Mutating a minibinder against enamine/imine deaminase

The starting design is a 64-residue minibinder that lays its beta strands against a site made mostly of loops on its target, enamine/imine deaminase. All structures and binding outcomes here are computed predictions, and none comes from an experiment.

Target: MSTIERKQTGPLMSKIVIHNGTVYLSGIVPSPEAEGKDITTQTNSVLEQIDALLQEAGTDKSRLLTAAIWLSDIENDFSTMNGIWETWLDPNGIPTRATVEAKLARPTVNVEIQVTAAL

Starting design: QDYKIKINETENKNGDKYLIIWVFPEDSDDIDDADIFIFKYNKKEGKYKLAVYQGPDEYYEYEV

Here is the predicted structure of the unmutated complex.
Amino acid sequence: MSTIERKQTGPLMSKIVIHNGTVYLSGIVPSPEAEGKDITTQTNSVLEQIDALLQEAGTDKSRLLTAAIWLSDIENDFSTMNGIWETWLDPNGIPTRATVEAKLARPTVNVEIQVTAAL
Amino acid sequence: QDYKIKINETENKNGDKYLIIWVFPEDSDDIDDADIFIFKYNKKEGKYKLAVYQGPDEYYEYEV
Repeated sequence: MSTIERKQTGPLMSKIVIHNGTVYLSGIVPSPEAEGKDITTQTNSVLEQIDALLQEAGTDKSRLLTAAIWLSDIENDFSTMNGIWETWLDPNGIPTRATVEAKLARPTVNVEIQVTAAL
Repeated sequence: QDYKIKINETENKNGDKYLIIWVFPEDSDDIDDADIFIFKYNKKEGKYKLAVYQGPDEYYEYEV
């Protein structure tokens, strides 16, 4: 029976789940310091948190498998978010990706990103 | 009963002004454990009005 590791577990979710050599992160939103600010600030906050969570799990962004991106205003924010995403990526670790528009948790949260990675 | 409070005032690209208040338990910095109050500035009334309350297990959106 394979072991499941869970890190940063609250009553409703774990931010990190590790199973069979795969790391699953929860959807990541901007930190309080970034929430309500422009999309550049919010996207950088999300990606910095993802870096930290991947490191805690024992991996990094060169090992990404999948990414889901939600934007609250895709028409106005897609290009800016993409530029930051492209710069942040490891060119040898480009994941699958879907990007869609959705109403997010609060009007002040304008981007959310969920990734998986290989250990 | 000690709490940690974080407060930000922000304005988005559309000119909407928000006052965001996080109330964390003393022993947690996790946003998922916080009560979050978002006030939106109502230009007609000249004041902030509560627009969103979000707790760990509840969510309310108000007419503003």

Binder Lys6, Asn8, Thr10, Trp22 and Ile31 meet the target loop running from Pro32 to Gly36. Binder Tyr18, Ile36, Ile38, Val52 and Gln54 meet the target's Arg106 to Thr108 stretch, and binder Ile20 touches both regions. Salt bridges join binder Lys6 to target Glu33, binder Lys13 to target Asp73 and Asp77, binder Asp30 to target Lys15, and binder Glu61 to target Lys103. Every mutation is in the binder, and each candidate is built on the running best, initially this design.

Q: Would the Glu61Asp candidate be predicted to bind more weakly than the running best, or more strongly?

A: Probably neither; the two come out roughly equal, and Glu61 stays. Aspartate is shorter but keeps the salt bridge from strand 5 to target Lys103, which suggests that either acid can reach.

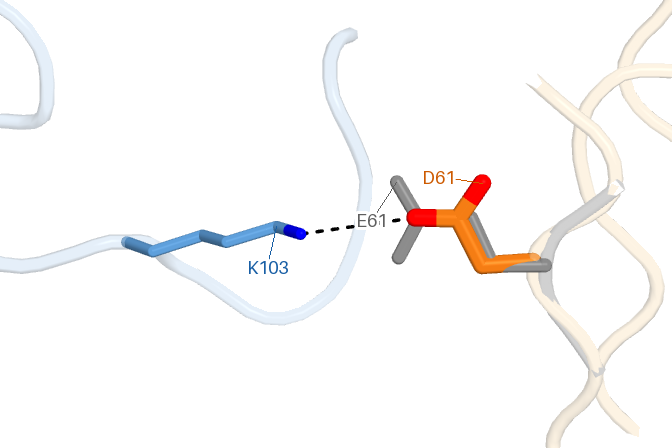
Glu61Asp beside target Lys103, with the old side chain gray, the new one orange and the target blue. Here and below, any dashes link polar atoms that lie close in one sampled model; the description keeps to bonds found in a majority of the models.

Q: Is the predicted effect of Asp30Tyr on affinity positive, negative or null?

A: About null, so Asp30 stays. This binder loop position trades its salt bridge with target Lys15 for a hydrogen bond to the backbone of target Thr9, while binder Lys13 loses its bridge to target Asp77. The gain and losses may offset each other.

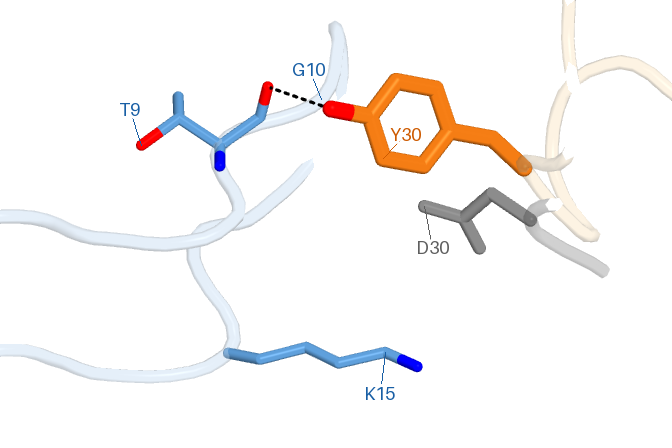
Asp30Tyr with target Thr9, Gly10 and Lys15.

Q: Are Lys6Glu and Tyr18Lys together tolerated without loss of affinity?

A: No, predicted affinity falls, and neither is kept. On strand 1, Lys6 rests against target Pro32 and pairs with target Glu33, which could repel a glutamate. On strand 2, Tyr18 covers target Pro107 and Thr108 with a ring that lysine lacks. The candidate cannot be placed reliably, and either mutation could be responsible.

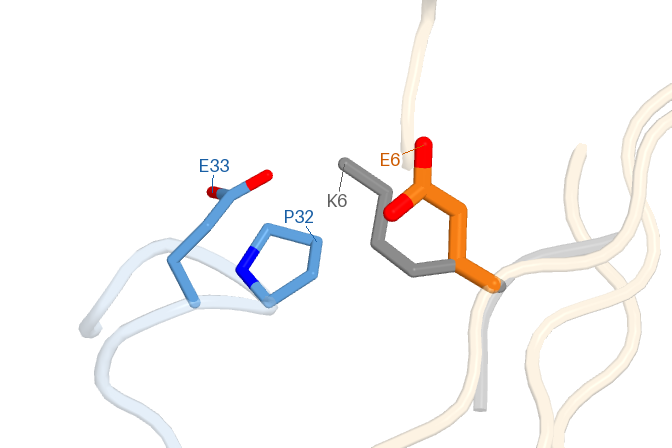
Lys6Glu laid onto the earlier design's pose, with target Pro32 and Glu33.

Q: Should the combination of Ile31Phe and Ile38Met be avoided?

A: Yes, modelled binding drops, so both isoleucines stay. Ile31, in a binder loop, touches target Pro32, and Ile38 on strand 3 lies against target Arg106 and Thr108. A bulky ring or a longer, flexible chain may fit less well, but the new arrangement is uncertain and the effects cannot be separated.

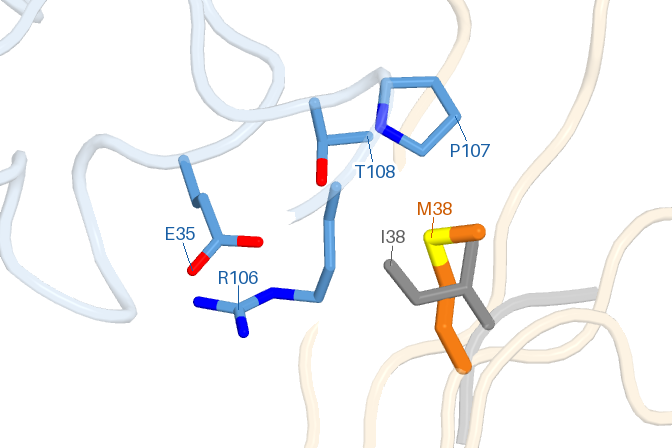
Ile38Met with target Glu35, Arg106, Pro107 and Thr108.

Q: Is binding to the target enhanced by Trp22Met?

A: No, it is predicted to be essentially unaltered, and Trp22 stays. Methionine on strand 2 still touches target Pro32 but no longer Glu35, and binder Lys6 slips off Pro32. New contacts may compensate: binder Asn8 hydrogen-bonds to the target Glu35 backbone, and binder Phe24 and Ile38 reach target Pro32 and Pro107, respectively.

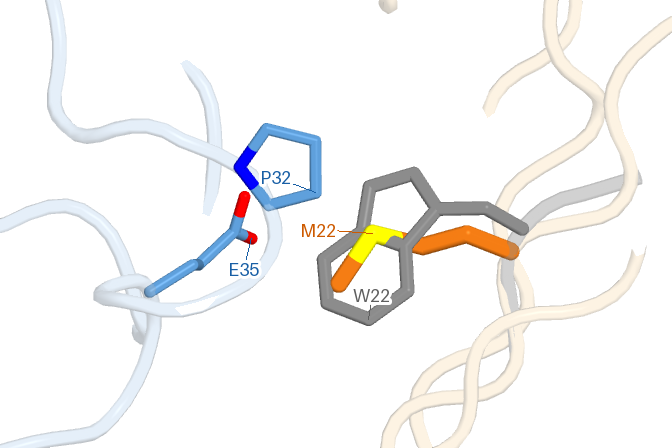
Trp22Met with target Pro32 and Glu35.

Q: I only have budget for candidates that improve binding. Does Tyr59His qualify?

A: It qualifies; predicted binding goes up, and this becomes the running best. At this strand 5 position, tyrosine and the smaller histidine both merely graze target Ala105, so the contacts do not explain the gain.

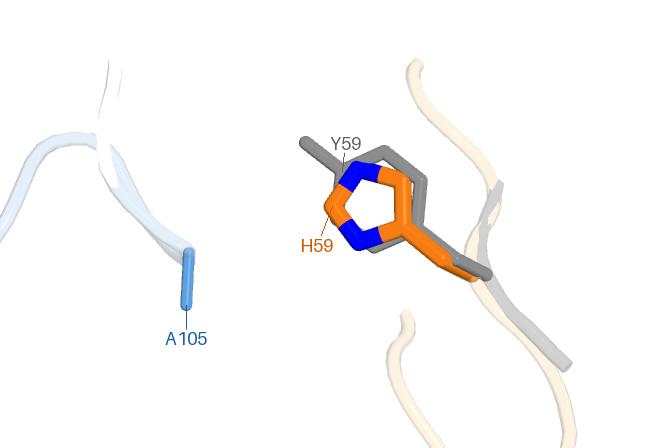
Tyr59His with target Ala105.

Q: Would Thr10Tyr bind more weakly than the running best, or more strongly?

A: Far more weakly, by prediction, so Thr10 stays. Threonine on strand 1 sits against target Gly36. Glycine has no side chain, so its neighbours can lie close to the backbone, plausibly leaving no room for a ring. The candidate's placement is too uncertain to confirm this.

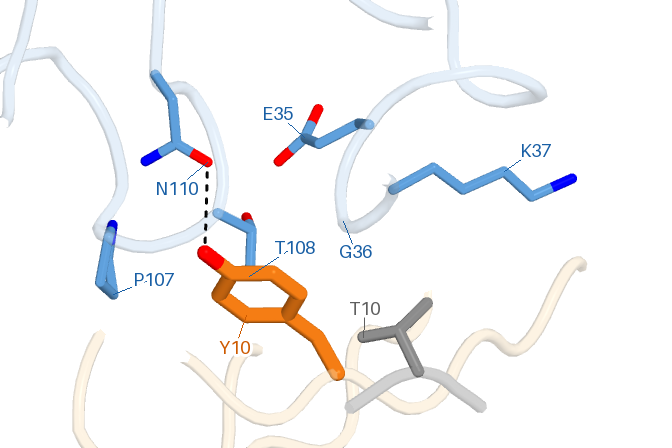
Thr10Tyr with target Glu35, Gly36, Lys37 and Thr108.

Q: Is the joint effect of Trp22Asn and Ile36Gln on affinity positive, negative or null?

A: Strongly negative, as computed, and both are discarded. Trp22 lies over target Pro32 and Glu35, and Ile36 on strand 3 leans on target Arg106. Polar amides probably remove useful nonpolar surface, though no dependable complex emerges and neither mutation can be blamed alone.

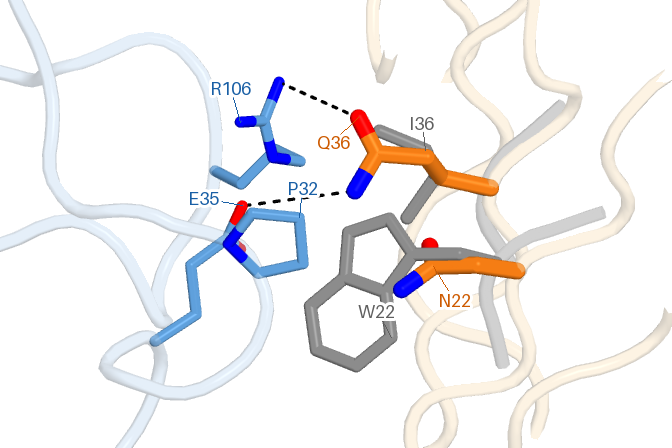
Trp22Asn and Ile36Gln with target Pro32, Glu35 and Arg106.

Q: Is Tyr18Glu tolerated without loss of affinity?

A: No, expected affinity declines, and Tyr18 stays. Where tyrosine covers target Pro107 and Thr108, glutamate only brushes Thr108. Binder Asp30 also loses its bridge to target Lys15, although binder Asn8 gains a hydrogen bond to the target Glu35 backbone. A flexible acid seems a poor substitute for the ring's surface.

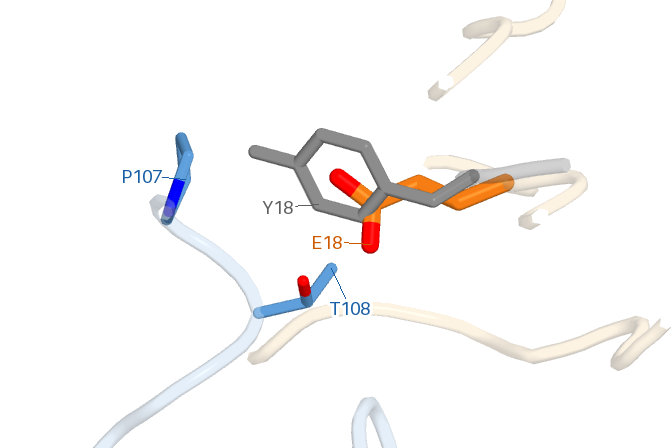
Tyr18Glu with target Pro107 and Thr108.

Q: Should Thr10Leu be avoided?

A: Yes, predicted binding drops sharply, and Thr10 stays. Threonine's fit against target Gly36 gives way to an uncertain binding arrangement. Leucine, like tyrosine, is larger than threonine, so crowding is again plausible.

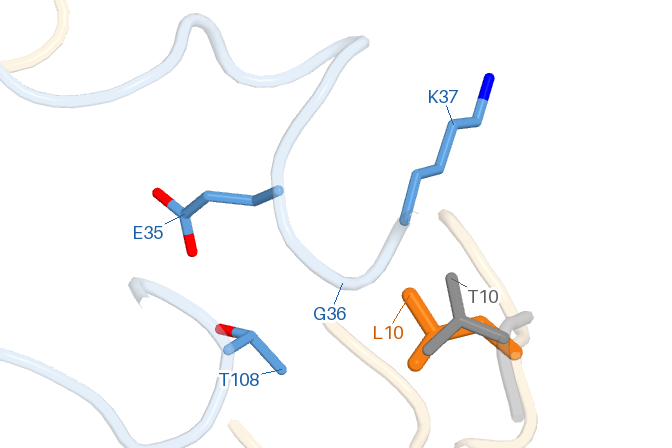
Thr10Leu with target Glu35, Gly36, Lys37 and Thr108.

Q: Is binding enhanced by Lys13Arg together with Gln54Asn?

A: Yes, modelled binding is enhanced, and both join His59 in the new running best. In the previous one, binder loop residue Lys13 only skims target Asp77. Arginine forms salt bridges with target Asp73 and Asp77 and rests against Asn76. On strand 4, Asn54 keeps glutamine's hydrogen bond and packing with target Arg106, and elsewhere binder Asp32 newly touches target Met13. Arginine's broad charged group plausibly suits the acidic patch, but neither mutation is tested alone.

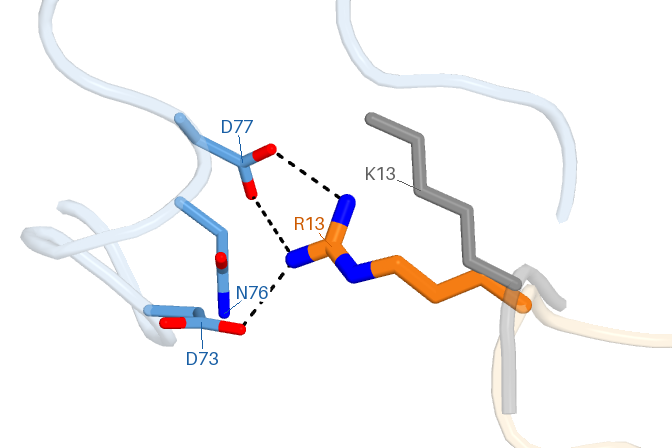
Lys13Arg with target Asp73, Asn76 and Asp77.

Q: With a budget only for improved binding, does Thr10His qualify?

A: It doesn't; predicted binding goes down steeply, and Thr10 stays. The candidate has no trustworthy placement. Histidine is polar yet fares like leucine, suggesting that the position facing target Gly36 needs threonine's small size, or perhaps its strand-favoring branched shape.

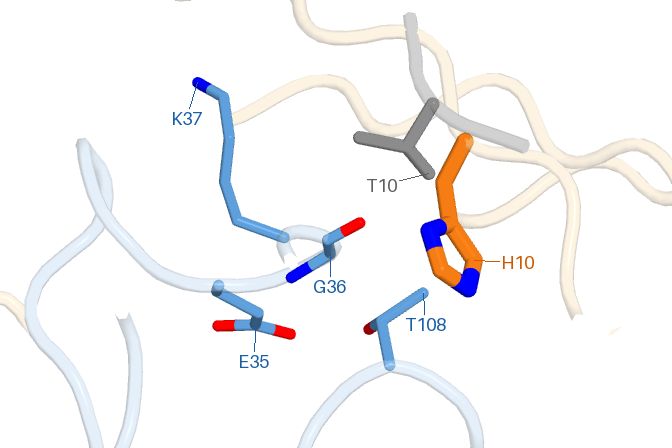
Thr10His with target Glu35, Gly36, Lys37 and Thr108.

Q: Would Lys6Leu be expected to bind more weakly than the running best, or more strongly?

A: More weakly, most likely, so Lys6 stays. Leucine preserves the contact with target Pro32 but cannot form the salt bridge with target Glu33. With no other contact changing, the positive charge appears to matter.

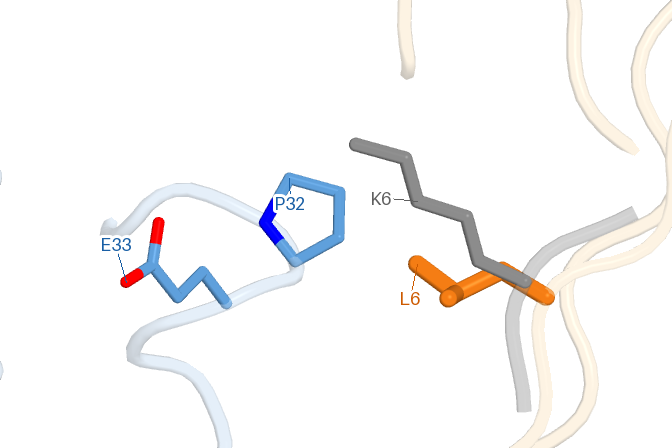
Lys6Leu with target Pro32 and Glu33.

Q: Is the effect of Ile20His plus His59Met on affinity positive, negative or null?

A: The predicted effect is strongly negative, and neither is kept. Ile20 on strand 2 nestles against target Glu35 and Thr108, whereas His59 scarcely reaches target Ala105. A polar ring may disrupt isoleucine's packing, but the new geometry is unreliable, and position 59 has already mattered despite its faint contact.

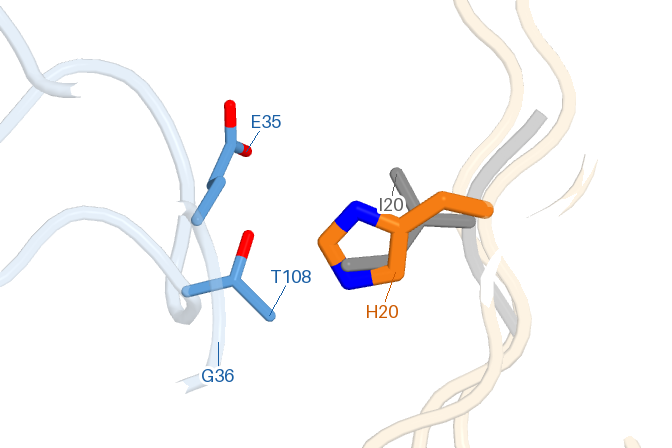
Ile20His with target Glu35, Gly36 and Thr108.

Q: Is Asn8Ala tolerated without loss of affinity?

A: Yes, and predicted affinity even improves, so Ala8 enters the running best. Asparagine on strand 1 hydrogen-bonds to the backbone of target Pro32, while alanine makes no lasting target contact. The contacts do not account for the gain; possibly the bond fails to repay the cost of stripping water from the amide.

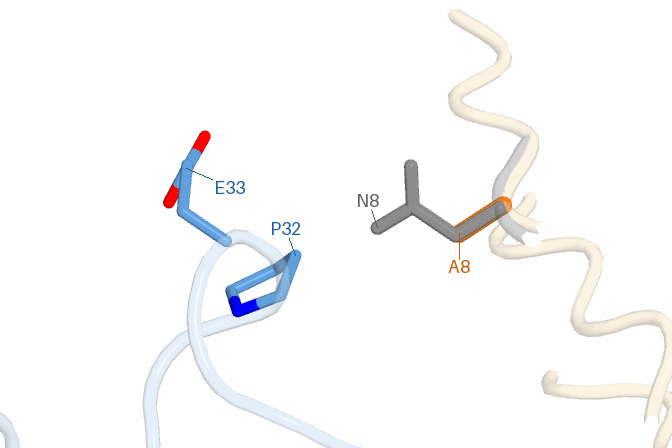
Asn8Ala with target Pro32 and Glu33.

Q: Should Ile20Glu be avoided?

A: Yes, computed binding drops greatly, and Ile20 stays. Glutamate still touches target Thr108 but puts a negative charge near target Glu35, where isoleucine offers nonpolar contact. Binder Lys6 and Val52 also lose touch with target Pro32 and Pro107, respectively. Repulsion probably compounds the lost packing.

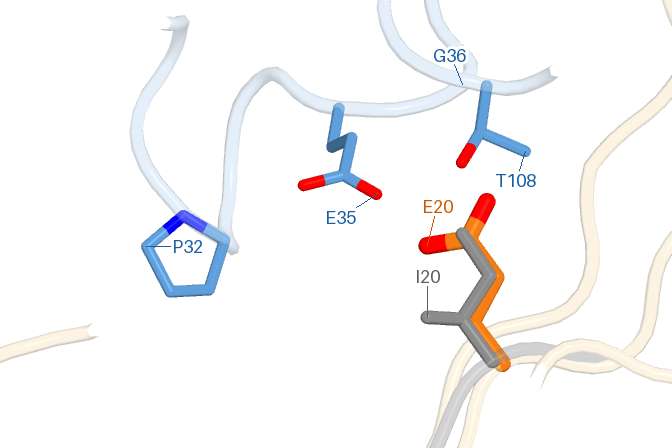
Ile20Glu with target Pro32, Glu35, Gly36 and Thr108.

Q: Is binding enhanced by Tyr18His?

A: No, predicted binding is essentially unaltered, and Tyr18 stays. Histidine gives up target Pro107 but remains against Thr108, which glutamate hardly reaches. A ring lying on target Thr108 may be enough here.

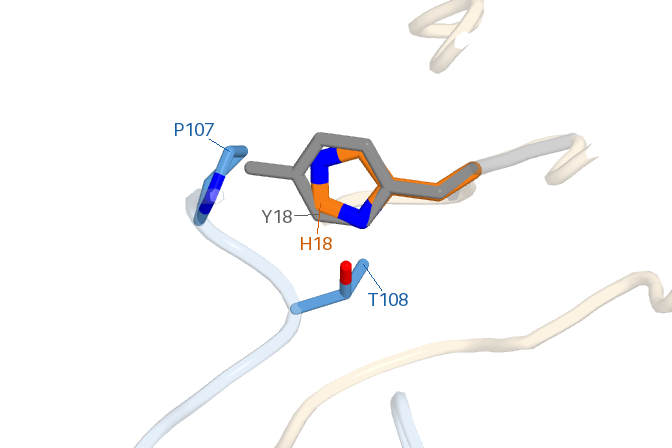
Tyr18His with target Pro107 and Thr108.

Q: My budget covers only gains in binding. Does Ala8Asn with Tyr18His qualify?

A: It doesn't; predicted binding goes down, and neither is kept. Asn8 restores the hydrogen bond to the target Pro32 backbone, His18 again touches target Thr108 without Pro107, and binder Ile38 gains contact with Thr108. Since Tyr18His alone is about neutral, the return of asparagine is the likely cause.

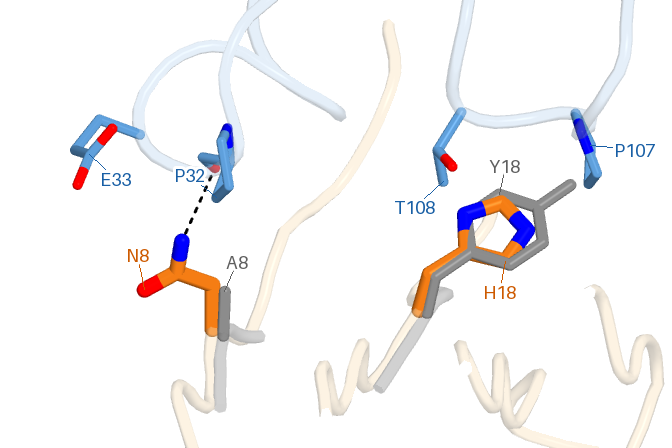
Ala8Asn and Tyr18His with target Pro32, Glu33, Pro107 and Thr108.

The best design overall carries Asn8Ala, Lys13Arg, Gln54Asn and Tyr59His. It is predicted to bind far better than the starting design, with a confidently modelled interface.

Final design: QDYKIKIAETENRNGDKYLIIWVFPEDSDDIDDADIFIFKYNKKEGKYKLAVYNGPDEHYEYEV

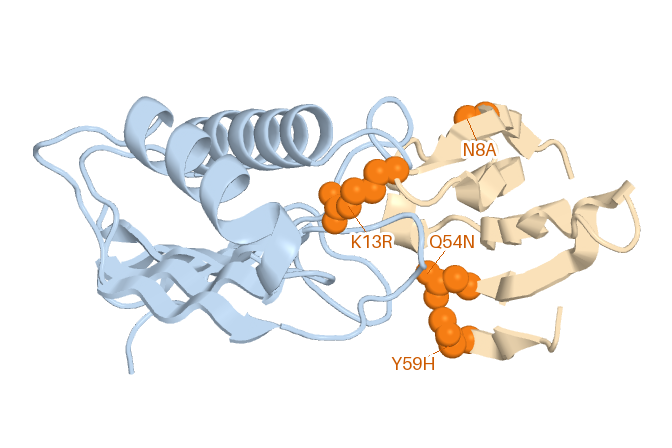
The final complex, with the target pale blue, the binder pale orange and the side chains that differ from the start as orange spheres.

For this target, the predictions favor close packing against the loops, supported by complementary charges. On the binder, that means compact Thr10 against target Gly36, nonpolar Ile20 against target Glu35 and Thr108, and a tyrosine or histidine ring at position 18. Binder positions 22, 31, 36 and 38 add nonpolar contact. Methionine can replace tryptophan at 22, while the case for isoleucine at the others rests on paired mutations.

The predictions also favor binder Lys6 opposite target Glu33, and the combination of binder Arg13 at target Asp73 and Asp77 with binder Asn54 at target Arg106. Either acid serves at binder position 61. Alanine is preferred to asparagine at 8, and histidine to tyrosine at 59, for reasons the contacts leave open. The changes to avoid are larger side chains at 10, an acid at 18 or 20, loss of the positive charge at 6, and polar amides at 22 and 36 together.